# Binder substitutions against a Wphvirus WAC domain-containing protein

Target, the WAC domain-containing protein from Wphvirus (possibly a single domain): MKDYLDIKEEVLVDKIAAVKEQMDLCTDKDVRAHLIEIRAKHLRELYRIIERKERFRRYEDYTC

Starting minibinder: SRRVNRLLREFEGLKSEAERVAAEAQAKVRDPITLAFIGMSLSSLRQVKRDVSEASADGVPVEELAEMARDGIQFAKNLIPFLRRQIARA

Predicted complex (target, then binder):
Amino acid sequence: MKDYLDIKEEVLVDKIAAVKEQMDLCTDKDVRAHLIEIRAKHLRELYRIIERKERFRRYEDYTC
Amino acid sequence: SRRVNRLLREFEGLKSEAERVAAEAQAKVRDPITLAFIGMSLSSLRQVKRDVSEASADGVPVEELAEMARDGIQFAKNLIPFLRRQIARA
């Protein structure tokens, strides 16, 4: 369970970086605007994963 | 949760429409950067339901599950007109 969250975090970090590279290369304003939306969505997903890992970590510390 | 289930049903409807429009866009759009982006967008849509299910199994609060579903809904709502613009430009 915890390992899959570490994998998701790594994948999201990689996706965010890849989208940023495409944003910097893209000259079409409409495509770039939507790339910004995808990156924002990945960032929200990433923060949710980080928070979930932290919540899980706190629970383990408390109950152990 | 009734609220999360209702949101996921709305999302599935929007995802289905986005997939139909995306198939047309993929047939007509020639720019490989735009095509790669359409693929990335569809992959992101297909992940939403799995992400909600996994979070639910981990005991994530219903409010956060609903937020995840609404986030998917808004993404699909923004994607559909973008795809239609790409079809029109093709």
């Amino acid at each position: 369970m915890k390992d899959y969250l570490d994998i998701k975090e790594e994948v999201l970090v990689d996706k965010i970086a890849a989208v940023k590279e495409q944003m910097d290369l893209c000259t079409d304003k409409d495509v770039r605007a939507h790339l910004i939306e995808i990156r924002a969505k990945h960032l929200r997903e990433l923060y949710r994963i980080i928070e979930r890992k932290e919540r899980f970590r706190r629970y383990e510390d408390y109950t152990c | 949760s009734r609220r999360v289930n209702r949101l996921l049903r709305e999302f599935e409807g929007l995802k289905s429409e986005a997939e139909r429009v995306a198939a047309e866009a993929q047939a007509k759009v020639r720019d490989p950067i735009t095509l790669a982006f359409i693929g990335m967008s569809l992959s992101s849509l297909r992940q939403v339901k799995r992400d909600v299910s996994e979070a639910s199994a981990d005991g994530v609060p219903v409010e956060e599950l609903a937020e995840m579903a609404r986030d998917g809904i808004q993404f699909a709502k923004n994607l559909i007109p973008f795809l239609r613009r790409q079809i029109a430009r093709a």

All structures and binding changes here are computational predictions, not experimental observations.

## Round 1: Met68Asp

Q: Binder Met68, on helix 3, rests against target Arg48. How does aspartate compare?

A: Computed binding goes down, so the starting design remains the reference, the best so far. Asp68 forms salt bridges with target Arg48 and Arg52, but binder Asp58 loses its bridge to the latter. The aspartates may compete.

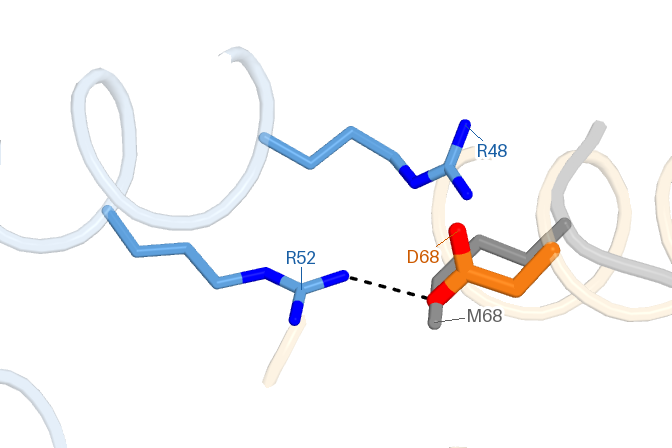
Met68Asp, with the old side chain gray, the new one orange, and target Arg48 and Arg52 blue. Only one of the repeated predictions is pictured each time, with dashes for its possible hydrogen bonds; a bond that most other predictions lack is treated as absent in the text.

## Round 2: Arg89Phe

Q: Near the end of binder helix 3, Arg89 forms a salt bridge with target Asp28. What does phenylalanine do?

A: The variant underperforms in silico. Phe89 finds no stable partner, so perhaps nothing offsets the lost bridge.

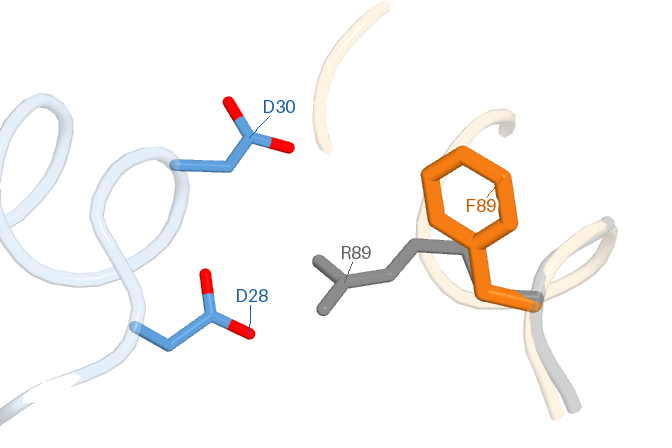
Arg89Phe beside target Asp28 and Asp30.

## Round 3: Gln86Phe

Q: Binder Gln86, on helix 3, hydrogen-bonds to target Asp30. What if it becomes phenylalanine?

A: The modelled interaction gets much weaker. The ring meets target Val31, but the hydrogen bond disappears, as does binder Arg85's salt bridge to target Asp30. Leaving that carboxylate without polar partners is probably costly.

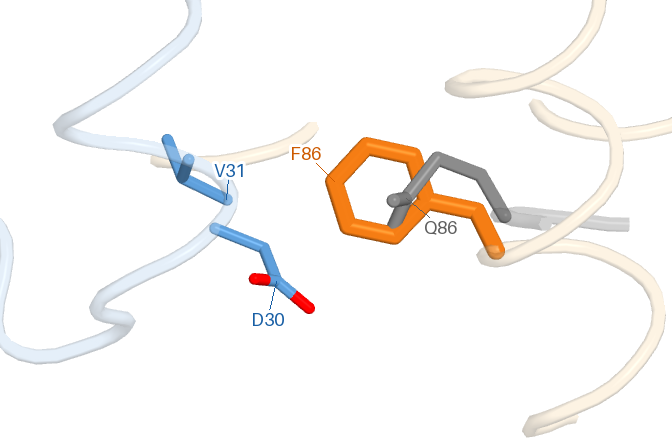
Gln86Phe with target Asp30 and Val31.

## Round 4: Glu64Gln

Q: On binder helix 3, Glu64 pairs with target Arg55 but lies near the like-charged target Glu51. What follows from neutralizing it?

A: Computed binding drops sharply, and the model cannot place the binder reliably. The negative charge may matter for facing this arginine-rich region.

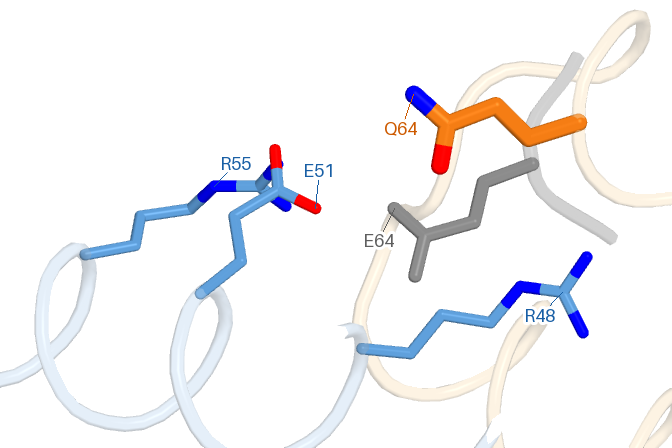
Glu64Gln with target Arg48, Glu51 and Arg55.

## Round 5: Glu54Pro

Q: Binder Glu54, on helix 2, makes a salt bridge with target Lys8. How does proline fare?

A: The design is far less likely to bind, by the model. Pro54 has no lasting contact, and binder Asp58 and Val60 let go of target Arg52. Lacking a backbone amide hydrogen, proline probably distorts the helix besides removing the charge.

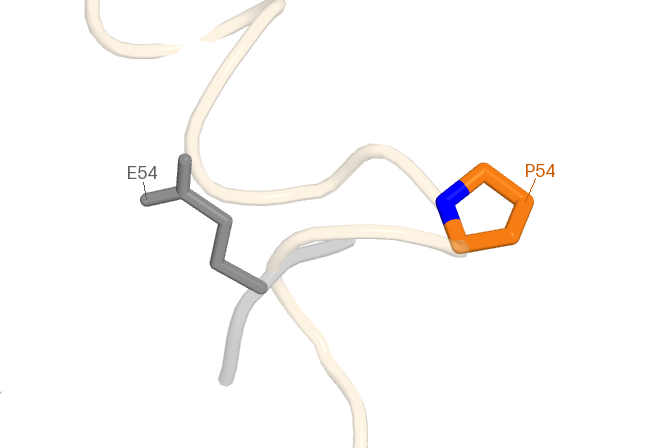
Glu54Pro, with the old binder superimposed on the new pose.

## Round 6: Ala55Tyr

Q: Ala55, on binder helix 2, grazes target Arg52. What happens with a large aromatic side chain?

A: It underperforms badly in silico. Tyr55 only brushes target Arg48 and Ile49. Crowding is possible, but the contacts do not explain the loss.

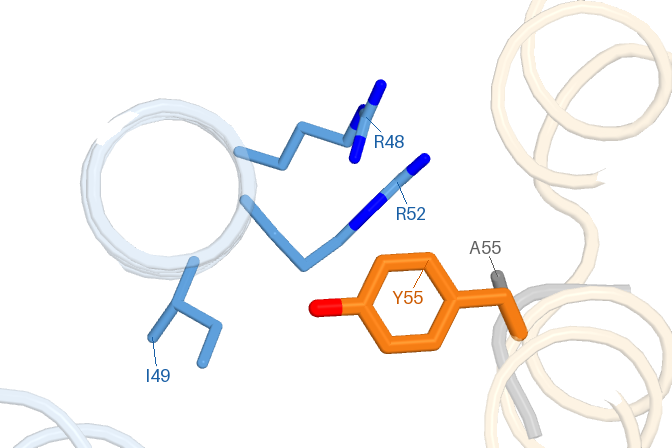
Ala55Tyr among target Arg48, Ile49 and Arg52.

## Round 7: Phe82Tyr

Q: Binder Phe82, on helix 3, nestles against target Asp30, Val31 and His34. What does adding a hydroxyl do?

A: Computed binding falls steeply, and no dependable binding arrangement emerges. The site may be too snug for the longer side chain, or unsuited to burying a polar group.

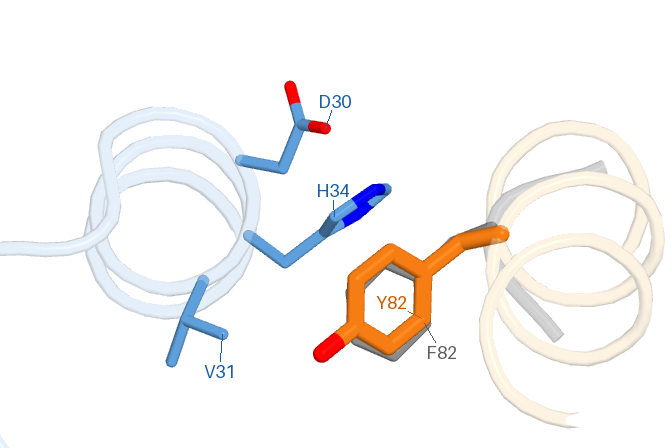
Phe82Tyr with target Asp30, Val31 and His34.

## Round 8: Arg89Tyr

Q: The reference is still the starting design, with binder Arg89 paired to target Asp28. How does tyrosine compare?

A: Computed binding goes up, and this variant becomes the reference. Tyr89 holds no steady contact. Elsewhere, binder Ile33 meets target Cys26 and binder Phe75 meets target Glu37, while binder Leu79, Arg85 and Gln86 lose contacts. Since phenylalanine underperforms here, the hydroxyl seems to matter, perhaps by suiting an exposed position, though the contacts leave the cause unclear.

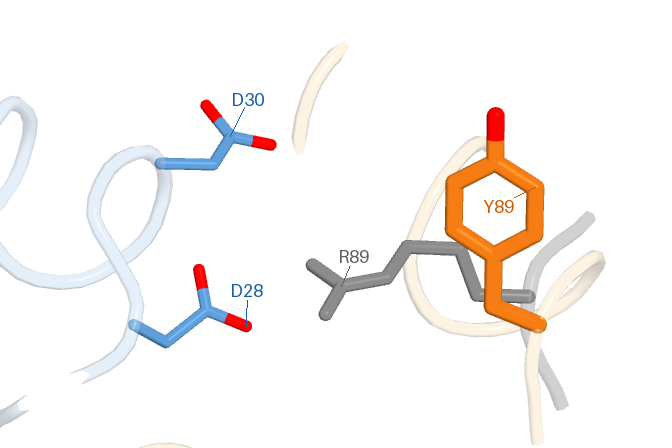
Arg89Tyr beside target Asp28 and Asp30.

## Round 9: Glu67Gln

Q: Binder Glu67, on helix 3, has only glancing contact with target Arg48. What does its neutral counterpart do?

A: By the model, binding becomes much less likely, and the binder's placement is uncertain. As at binder position 64, the charge may attract the target's arginines even without close contact.

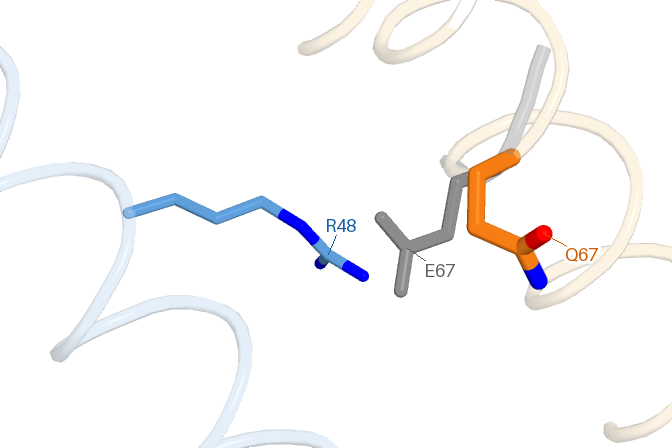
Glu67Gln overlaid on the earlier design's pose, with target Arg48.

## Round 10: Phe37Ala

Q: On binder helix 2, Phe37 lies against target His34, Leu35 and Ile38. What happens without the ring?

A: The modelled interaction gets stronger, and Phe37Ala joins Arg89Tyr in the reference. Ala37 still touches target Leu35, binder Thr34 reaches target Val31, and binder Met40 gains target Ala18 and Ile38. The smaller residue probably lets helix 2 settle closer, outweighing some contacts lost along helix 3.

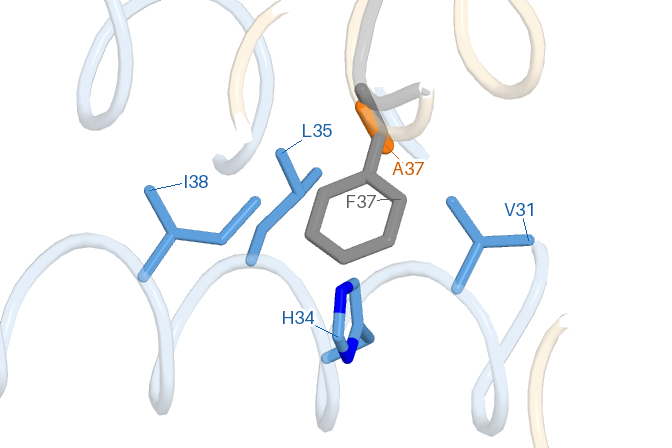
Phe37Ala with target Val31, His34, Leu35 and Ile38.

## Round 11: Phe82Asn

Q: Binder Phe82 still sits against target Asp30, Val31 and His34. How does a small amide fare?

A: It underperforms in silico and is not kept. Asn82 hydrogen-bonds to the backbone of target Asp30 and touches target His34, but binder Gln86 and Phe75 lose their respective contacts with those residues. Together with the tyrosine result, this suggests a preference for a nonpolar ring.

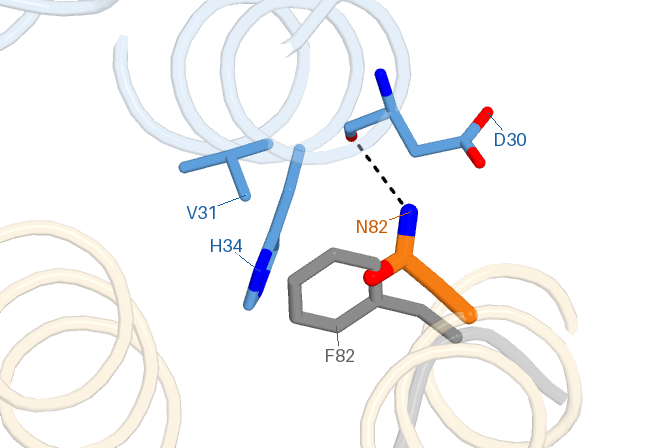
Phe82Asn with target Asp30, Val31 and His34.

## Round 12: Asp58Tyr

Q: Binder Asp58, on helix 2, hydrogen-bonds to target Tyr4, pairs with target Arg52 and touches target Phe56. What does tyrosine change?

A: Computed binding holds about level, and the reference stands. Tyr58 leans on target Tyr4 and Leu5, while binder Glu64 picks up a salt bridge to target Arg52. These gains plausibly balance the losses.

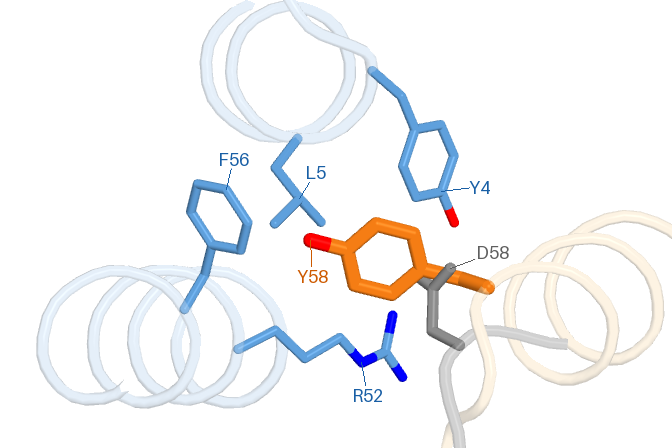
Asp58Tyr with target Tyr4, Leu5, Arg52 and Phe56.

## Round 13: Val60Ala

Q: Val60, in a binder loop, contacts target Arg52. What does trimming it do?

A: The modelled interaction is essentially unchanged, so valine stays. Ala60 merely skims target Arg55, suggesting that the original contact contributes little.

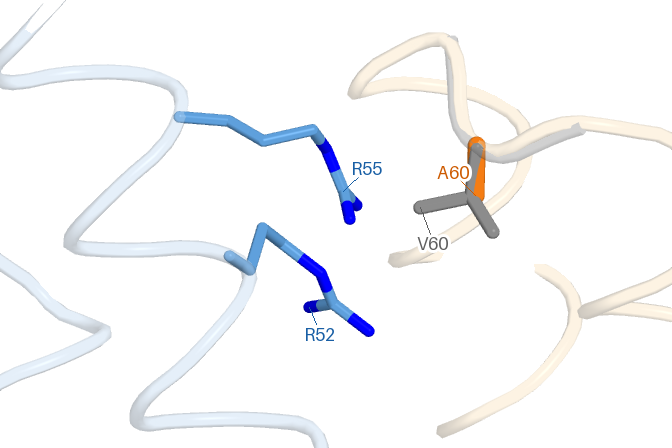
Val60Ala near target Arg52 and Arg55.

## Round 14: Gln47Trp

Q: Binder Gln47, on helix 2, lightly touches target Lys8. How does tryptophan compare?

A: The two perform about equally in silico, and glutamine stays. Trp47 only grazes target Lys15, probably lying too far toward the interface's edge to add much.

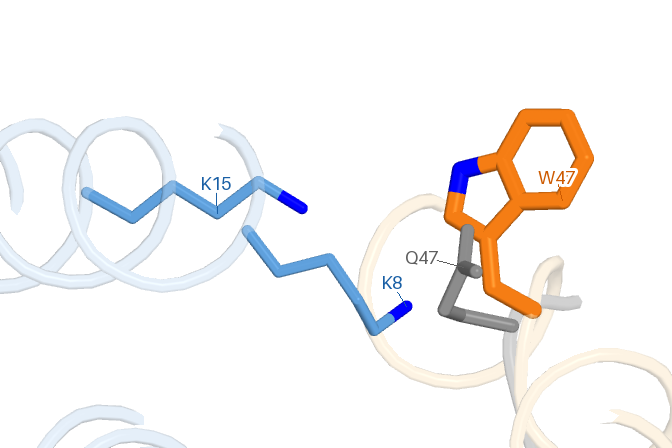
Gln47Trp with target Lys8 and Lys15.

## Round 15: Ser41Asn

Q: Ser41, on binder helix 2, hydrogen-bonds to target His34. What happens with a larger polar residue?

A: Computed binding goes far down. Asn41 keeps the bond and presses against target His34 and Ile38, but binder Thr34, Ala37 and Ser44 lose their contacts with target Val31, Leu35 and Lys41, respectively. The added bulk probably props the helix away.

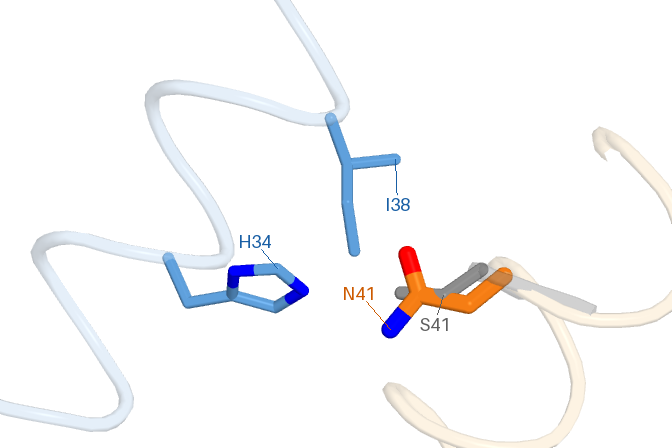
Ser41Asn with target His34 and Ile38.

## Round 16: Glu64Asp

Q: In the current reference, binder Glu64 just brushes target Arg48 and Arg55. What does a shorter acid do?

A: The variant is about as likely to bind, by the model, and is not adopted. Asp64 has no persistent contact. Set beside Glu64Gln, tested on an earlier reference, this suggests that charge matters more than reach.

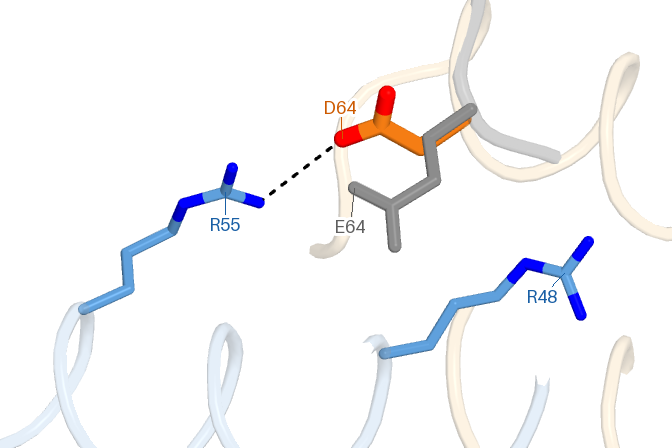
Glu64Asp near target Arg48 and Arg55.

## Round 17: Gln47Gly

Q: Binder Gln47 still has its faint contact with target Lys8. What if the side chain goes entirely?

A: Computed binding hardly moves, leaving the reference in place. Gly47 makes no steady contact, again consistent with a peripheral position.

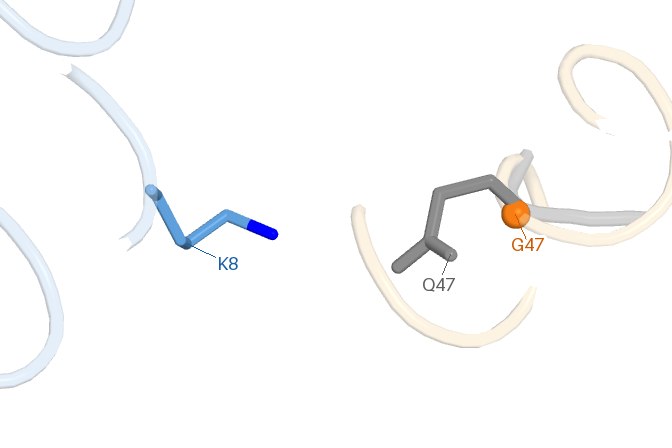
Gln47Gly near target Lys8.

## The final design: Phe37Ala and Arg89Tyr

The best design of the series carries Phe37Ala and Arg89Tyr. It far outperforms the start in silico, and its interface is predicted with confidence.

Final sequence: SRRVNRLLREFEGLKSEAERVAAEAQAKVRDPITLAAIGMSLSSLRQVKRDVSEASADGVPVEELAEMARDGIQFAKNLIPFLRRQIAYA

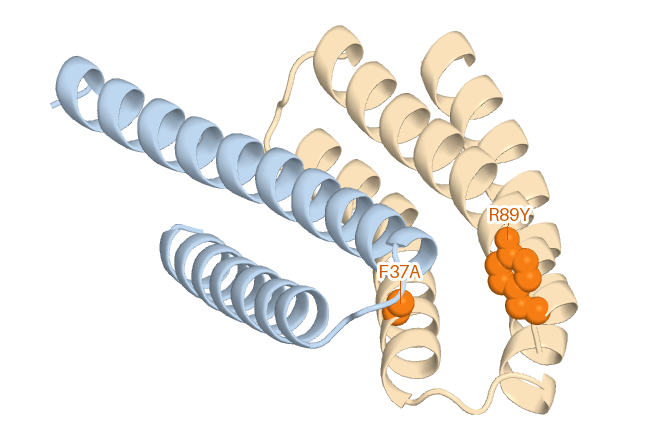
The final complex, with the target pale blue, the binder pale orange, and binder Ala37 and Tyr89 as orange spheres.

## What the predictions favor

On binder helix 2, the predictions favor small side chains facing target His34 and Leu35: alanine at 37 and serine at 41. These appear to let binder Thr34 and Met40 reach nonpolar target surface while Ser44 hydrogen-bonds to target Lys41. Further along, binder Asp51 and Glu54 pair with target Lys8.

On binder helix 3, they favor Phe82 against target Val31 and His34, with binder Phe75 and Leu79 extending that nonpolar face. Binder Arg85 and Gln86 give target Asp30 polar partners. Facing the target's arginines, the model prefers acids at binder positions 64 and 67 and methionine at 68, while binder Asp71 pairs with target Arg44. Tyrosine is favored at binder position 89, for unclear reasons.

Binder positions 47, 58 and 60 tolerate the substitutions tried. The predictions argue against bulk at binder positions 37, 41 and 55, proline at 54, neutralizing 64 or 67, aspartate at 68, polar groups at 82, and phenylalanine at 86 or 89.